A methionine lay near the middle of the largely helical site on this target, a signal transduction histidine kinase dimerisation/phosphoacceptor domain-containing protein from Planctomycetaceae. The binder was a nanobody. Every structure here was computed, and every verdict reflects a prediction about the interface, not a measured affinity.

Target sequence: MNHEQDSTPSCAEDRRKQLRQLQHDIKTHLGIITMGLHALEGARNEPETFDEIIKMINTSGAEPLKEIVSEILKIACSD

Starting nanobody: QVQLQESGGGLVQAGGSLRLSCAASGNTDGVDNMGWYRQAPGKEREFVAAIIIGDSTYYADSVKGRFTISRDNAKNTVYLQMNSLKPEDTAVYYCASDAEDYWGQGTQVTVSS

Folding the sequences together gives this model.
Amino acid sequence: MNHEQDSTPSCAEDRRKQLRQLQHDIKTHLGIITMGLHALEGARNEPETFDEIIKMINTSGAEPLKEIVSEILKIACSD
Amino acid sequence: QVQLQESGGGLVQAGGSLRLSCAASGNTDGVDNMGWYRQAPGKEREFVAAIIIGDSTYYADSVKGRFTISRDNAKNTVYLQMNSLKPEDTAVYYCASDAEDYWGQGTQVTVSS
């Protein structure tokens, strides 16, 4: 539990809430990548399945994750 | 913490059906993305099916058209409906959650000819 003794709601509070949401989203999309990598180990000899899992890793894992990283850089708070 | 509880395995005749369940308890983050895997004797563990956030589904070629993954978010449970079972589907089936590297203990499915 965070200690919230700062006297005023602030940009730092908004930033922390935003970062927690981004953290959750990172875990979700990173999880898709790790699940996909496990699935690839079992699909070595099934090329249609292999290609479908590669697509899942890219479109549902890596691409959204790259976008989230860019959003972290846009968190606009001056300290 | 997340616990995964598998059920529904057993012995079935070829051509029969089974429905596997994977109930997640604790932190629901572990049910955003869920997968089923299986390992037959003498073979590597292989991917069977996945359901990811937004409810898109993915299947191994060997099970397409016969197996269906689905989930009930109110029960935090993911299902694998297995129809038209064949002896080559005999394996220990594992449920896995994406975010925590959690795996169930596995449930044995044995399909006799």

Numbering runs sequentially along each chain, without an antibody scheme. That methionine, the target's Met35, met Asn33 of the nanobody's CDR1 and Ala50 of its CDR2. The binder's framework also took part: Tyr37 lay against target His38 and Ala39, and Phe47 against target Ala39 and Ile53. The starting design was the first running best.

## Trial 1: positions 52 and 101

With Ile52→Asn/Asp101→Ser, the modelled interface deteriorated sharply. The binder's Ile52, in CDR2, had rested against target Ile32, while Asp101 in CDR3 had no steady partner. The variant could not be placed with confidence. Putting a polar amide against a hydrocarbon side chain was the likelier cause, though the changes were not tested apart.

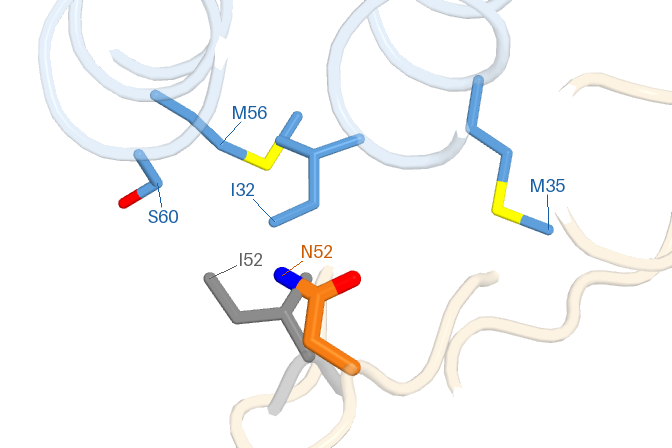
Ile52→Asn near target Ile32, Met35 and Met56, with the old side chain gray, the new one orange and the target's residues blue. These views use one predicted model apiece and draw its polar contacts as dashes; some don't hold up in repeat predictions, and the text doesn't count them.

## Trial 2: positions 32 and 52

Asp32→Leu/Ile52→Ser made the modelled interface much worse, leaving no reliable pose. The binder's Asp32, in CDR1, had hydrogen-bonded to target Thr28, which a leucine side chain cannot do. Serine offered little nonpolar surface to target Ile32. Either loss could have mattered.

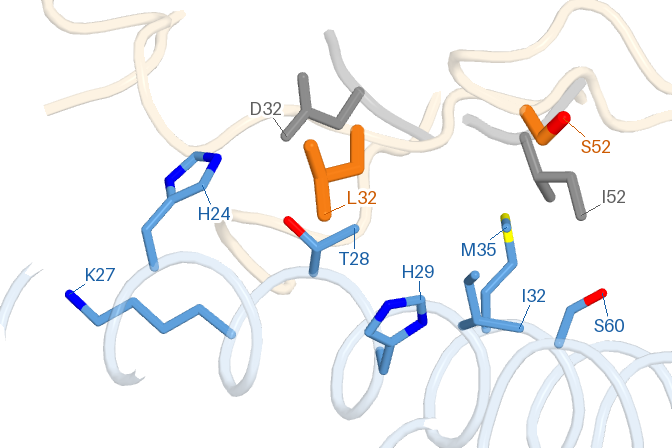
Asp32→Leu/Ile52→Ser laid onto the earlier design's pose, near target His24, Thr28 and Ile32.

## Trial 3: positions 33, 59 and 98

After Asn33→Val/Tyr59→Thr/Asp98→Ser, the modelled interface deteriorated and its arrangement became uncertain. The binder's Asn33 had hydrogen-bonded to the backbone of target Thr28 while lying against Ile32 and Met35; valine lacks the amide for that bond. Binder Tyr59 had only grazed the target, and Asp98 had sat on target Gly31. No single change could be blamed.

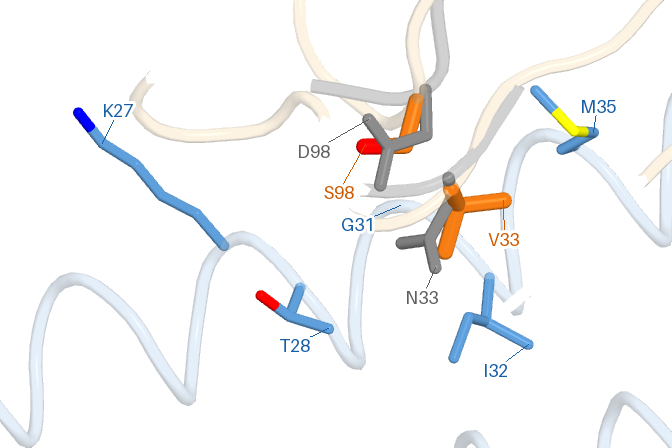
Asn33→Val and Asp98→Ser beside target Thr28, Gly31, Ile32 and Met35.

## Trial 4: positions 35, 52 and 58

Gly35→Trp/Ile52→Val/Tyr58→Asn brought a large deterioration, with no dependable model of the complex. The binder's Gly35, in CDR1, had just brushed target Met35, so tryptophan may have lacked room. In CDR2, asparagine removed the ring that had covered target Glu52 and Met56, while valine was a milder trimming of the side chain facing target Ile32.

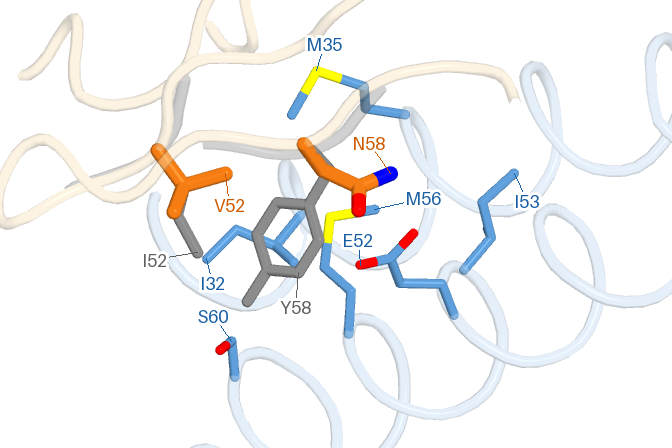
Tyr58→Asn and Ile52→Val laid onto the earlier design's pose, near target Ile32, Glu52 and Met56.

## Trial 5: positions 33, 52 and 98

Under Asn33→Tyr/Ile52→Glu/Asp98→Ser, the modelled interface deteriorated badly, and no convincing pose emerged. Binder residues 33 and 52 had both leaned on target Ile32. A bulky ring and a carboxylate probably suited that nonpolar spot poorly, although the shortened side chain that had faced target Gly31 may also have contributed.

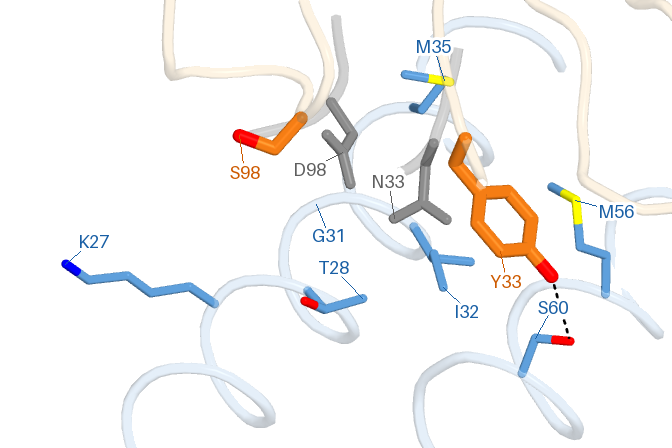
Asn33→Tyr and Asp98→Ser near target Thr28, Gly31, Ile32 and Met35.

## Trial 6: positions 34 and 56

With Met34→Val/Ser56→Asp, the modelled interface improved. The binder's residue 34, in CDR1, skimmed target Met35 both before and after, and residue 56, in CDR2, had no steady contact in either form. The contacts did not explain the gain. Both changes entered the running best.

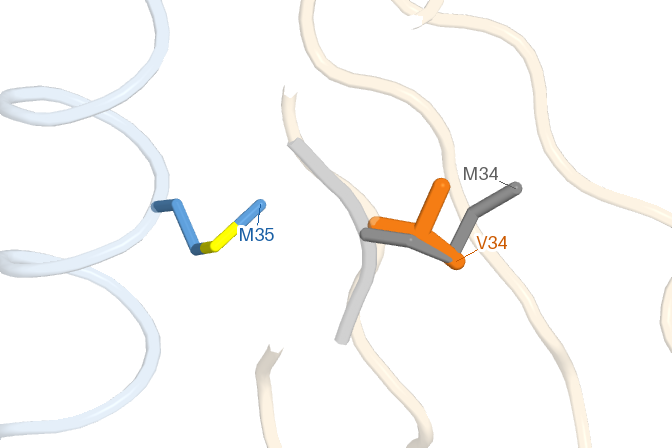
Met34→Val beside target Met35.

## Trial 7: positions 52 and 98

Ile52→Val/Asp98→Phe improved the modelled interface, and both changes were carried forward. The binder's Ile52 had by now been touching target Ile32 and Met56; valine kept only Ile32. In CDR3, residue 98 exchanged a contact with target Gly31 for one with Met35, whose flexible, sulfur-containing side chain is a good partner for an aromatic ring.

Elsewhere, binder Tyr58 gained contact with target Lys55 and a hydrogen bond to Ser60, and the backbone of binder Tyr59 bonded to target Glu52. These gains apparently outweighed binder Asp32 losing its hydrogen bonds to target His24 and Thr28, but neither change could take sole credit.

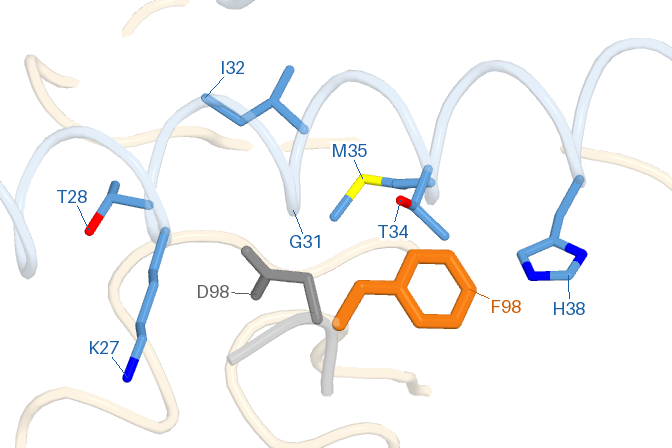
Asp98→Phe among target Gly31, Thr34, Met35 and His38.

## Trial 8: positions 53 and 58

Ile53→Val/Tyr58→Glu caused a steep deterioration, and the nanobody no longer had a well-defined placement. Its Ile53, in CDR2, had rested on target Thr28. Its Tyr58 had spanned target Glu52, Lys55, Met56 and Ser60. Glutamate gave up that broad ring and brought negative charge toward the target's Glu52, plausibly the greater disturbance.

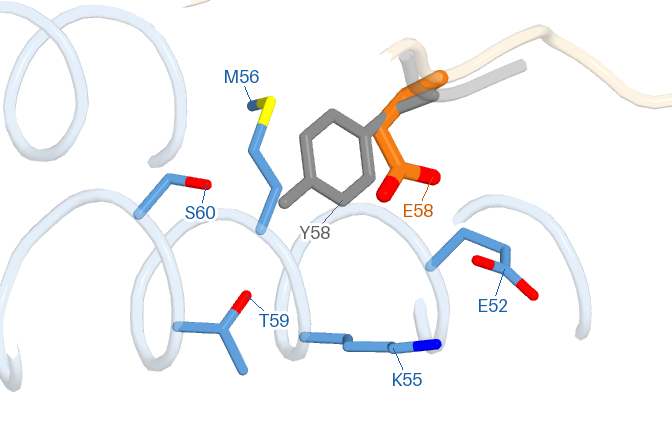
Tyr58→Glu near target Glu52, Lys55, Met56 and Ser60.

## Trial 9: positions 35, 58 and 98

The modelled interface of Gly35→Arg/Tyr58→Gln/Phe98→Tyr was far poorer than that of the running best, with no trustworthy pose. Glutamine could hydrogen-bond but could not supply the flat face that binder Tyr58 had laid on target Met56. Arginine added bulk and charge where the binder's glycine had made no steady contact, and residue 98 gained a hydroxyl on the ring that had met target Met35. Their effects could not be separated.

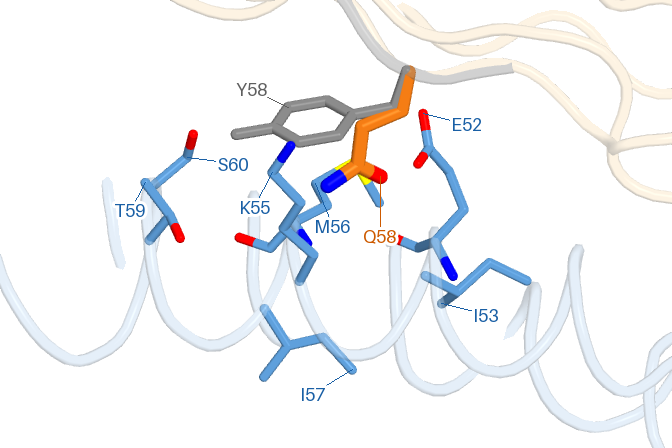
Tyr58→Gln laid onto the earlier design's pose, near target Glu52, Lys55, Met56 and Ser60.

## Trial 10: positions 34 and 53

Following Val34→Met/Ile53→Leu, the modelled interface deteriorated. The binder's restored methionine only grazed target Met35, and leucine lay on target Thr28 as isoleucine had. The contacts offered no clear reason. Both changes removed a β-branched side chain, which might have altered the loops' preferred shapes.

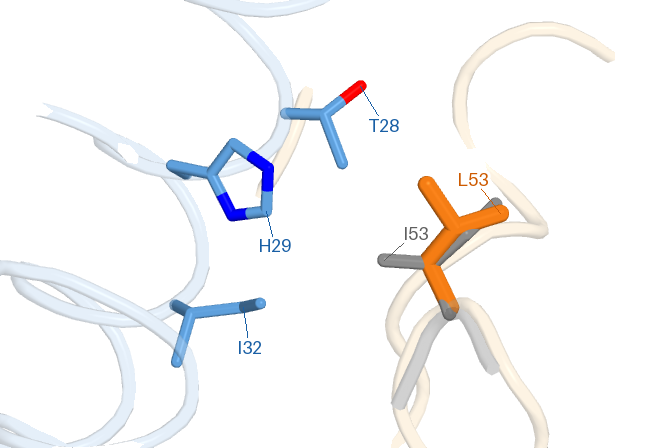
Ile53→Leu beside target Thr28, His29 and Ile32.

## Trial 11: positions 32, 99 and 101

Asp32→Glu/Ala99→Asn/Asp101→Glu improved the modelled interface greatly. The binder's Asp32 had been only just reaching target His24. Glutamate, longer by a methylene group, hydrogen-bonded to both His24 and Thr28, suggesting that reach mattered here.

In CDR3, residues 99 and 101 had lacked steady partners. Now Asn99 lightly touched target Lys27, Thr28 and Gly31, and Glu101 brushed target His38. The unchanged binder Glu100 gained a salt bridge to target Lys27, and Tyr37 settled against target His38. The gain belonged to the changes as a set, and all joined the running best.

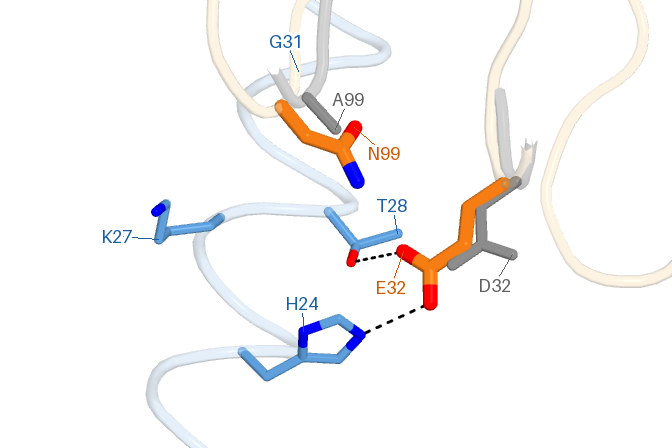
Asp32→Glu and Ala99→Asn near target His24, Lys27, Thr28 and Gly31.

## Trial 12: positions 33 and 59

With Asn33→Ser/Tyr59→Val, the modelled interface deteriorated. The binder's Ser33 still touched target Ile32 but lost the hydrogen bond to the Thr28 backbone, perhaps for lack of reach. Binder residue 59 kept its bond to target Glu52, which used the binder's main chain. Binder Phe98 shifted from target Thr34 toward Ile32 and Met56, while binder Lys64 lost its salt bridge to target Glu52 and Tyr37 left target His38.

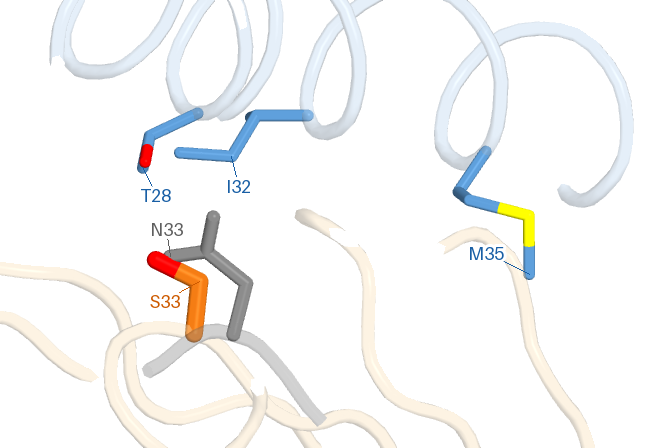
Asn33→Ser beside target Thr28, Ile32 and Met35.

## Trial 13: positions 58 and 98

Tyr58→Asp/Phe98→Val led to a severe deterioration, and the prediction could not settle on a pose. In the running best, binder Phe98 covered target Gly31, Thr34, Met35 and His38, while Tyr58 covered the stretch from target Glu52 to Ser60. Short side chains probably could not replace the surface of these rings.

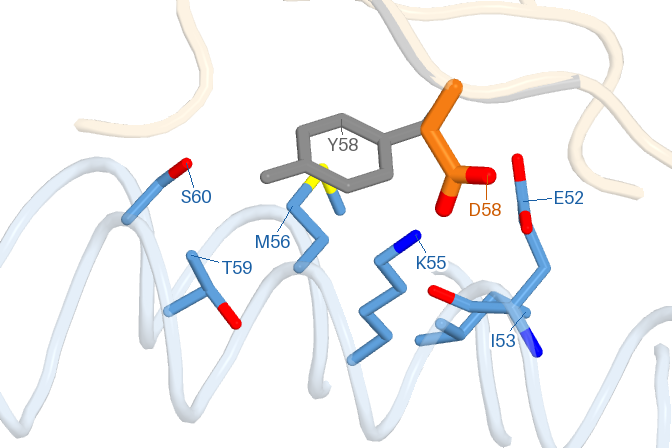
Tyr58→Asp laid onto the earlier design's pose, near target Glu52, Lys55, Met56 and Ser60.

## Trial 14: positions 58 and 98

For Tyr58→Phe/Phe98→Tyr, the modelled interface deteriorated greatly. The binder's Phe58 retained target Glu52, Lys55 and Met56 but, lacking a hydroxyl, lost the bond to Ser60. Binder Tyr98 stayed on target Met35 yet left Gly31, Thr34 and His38 for Ile32 and Met56, and binder Tyr37 lost target His38. The rings were evidently not interchangeable, though which hydroxyl mattered more remained open.

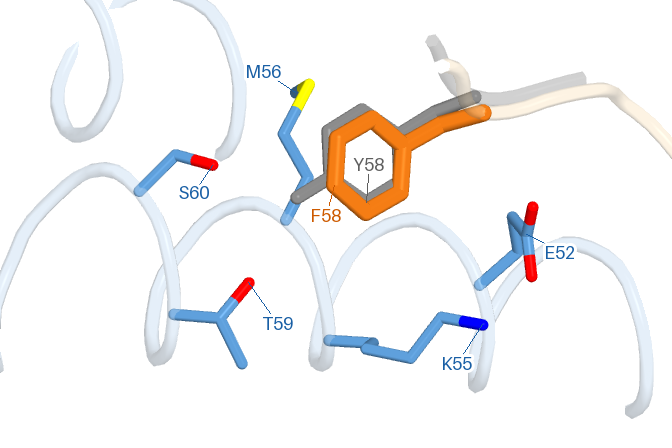
Tyr58→Phe near target Glu52, Lys55, Met56 and Ser60.

## Trial 15: positions 29, 59 and 99

Asp29→Gln/Tyr59→Ala/Asn99→Asp left the modelled interface worse. The binder's residue 29, in CDR1, still grazed target His24, residue 59 kept its backbone bond to target Glu52, and residue 99 still skimmed target Lys27, Thr28 and Gly31. These unchanged contacts did not account for the decline.

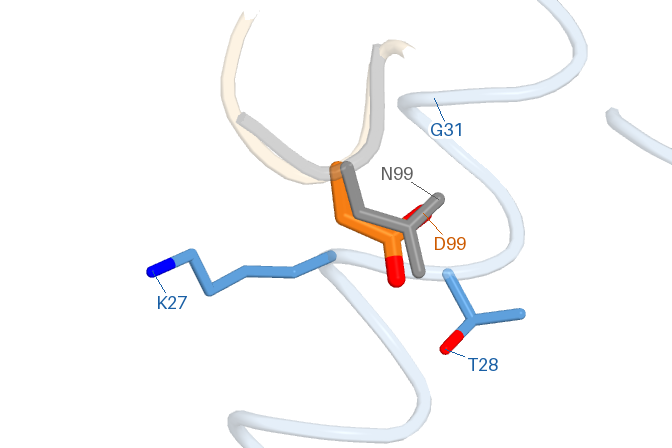
Asn99→Asp beside target Lys27, Thr28 and Gly31.

## Trial 16: positions 56 and 101

With Asp56→Arg/Glu101→Tyr, the modelled interface deteriorated heavily. Both binder positions had been marginal, near target Ser60 and His38 respectively. Now Arg56 lay on target Thr59, and Tyr101 on target Thr34 and Met35. However, binder Tyr37 lost its hydrogen bond to the target's Met35 backbone and its contact with His38, and binder Phe98 moved from target Gly31 toward Ile32. The new contacts seemed to come at the expense of established ones.

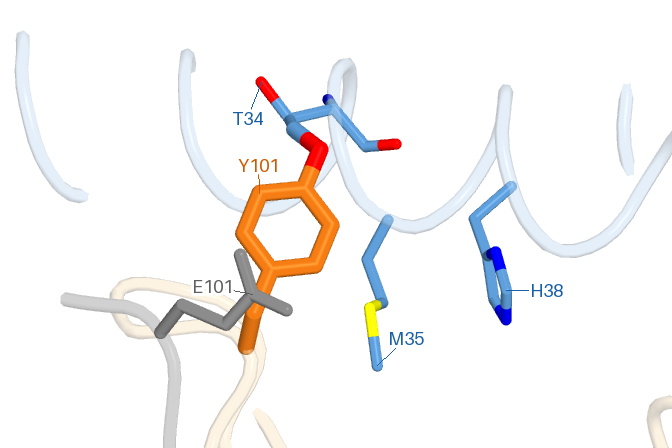
Glu101→Tyr near target Thr34, Met35 and His38.

## The resulting design

The overall best came from trial 11 and carried Asp32→Glu/Met34→Val/Ile52→Val/Ser56→Asp/Asp98→Phe/Ala99→Asn/Asp101→Glu. Its interface was predicted with confidence and was far better than the starting one.

Final nanobody: QVQLQESGGGLVQAGGSLRLSCAASGNTDGVENVGWYRQAPGKEREFVAAIVIGDDTYYADSVKGRFTISRDNAKNTVYLQMNSLKPEDTAVYYCASFNEEYWGQGTQVTVSS

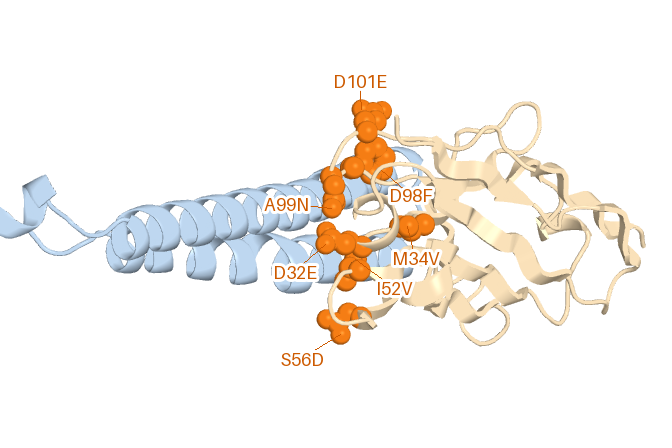
The whole final complex, with the target pale blue, the binder pale orange and the side chains that differ from the start as orange spheres.

## What the predictions favored

The predictions favored distinct aromatic side chains at binder positions 58 and 98: a tyrosine to cover target Met56 and bond to Ser60, and a phenylalanine across target Gly31, Thr34, Met35 and His38. Between them, they favored a branched nonpolar residue at binder position 52 against target Ile32, with binder Ile53 on target Thr28.

At the polar end of the site, the preferred binder had Glu32 reaching target His24 and Thr28, Asn33 bonding to the Thr28 backbone, and Glu100 pairing with target Lys27. Framework residues Tyr37, Phe47, Asp61 and Lys64 completed the interface but were never varied.

Since changes always came in groups, the cautions are inferences. The predictions disfavored designs with polar residues at binder position 52, bulk at 35, or replacements for Asn33, Ile53, Tyr58, Tyr59 or Phe98. They also argued against large side chains at the margins, such as Arg56 with Tyr101, where added contacts came with the loss of central ones.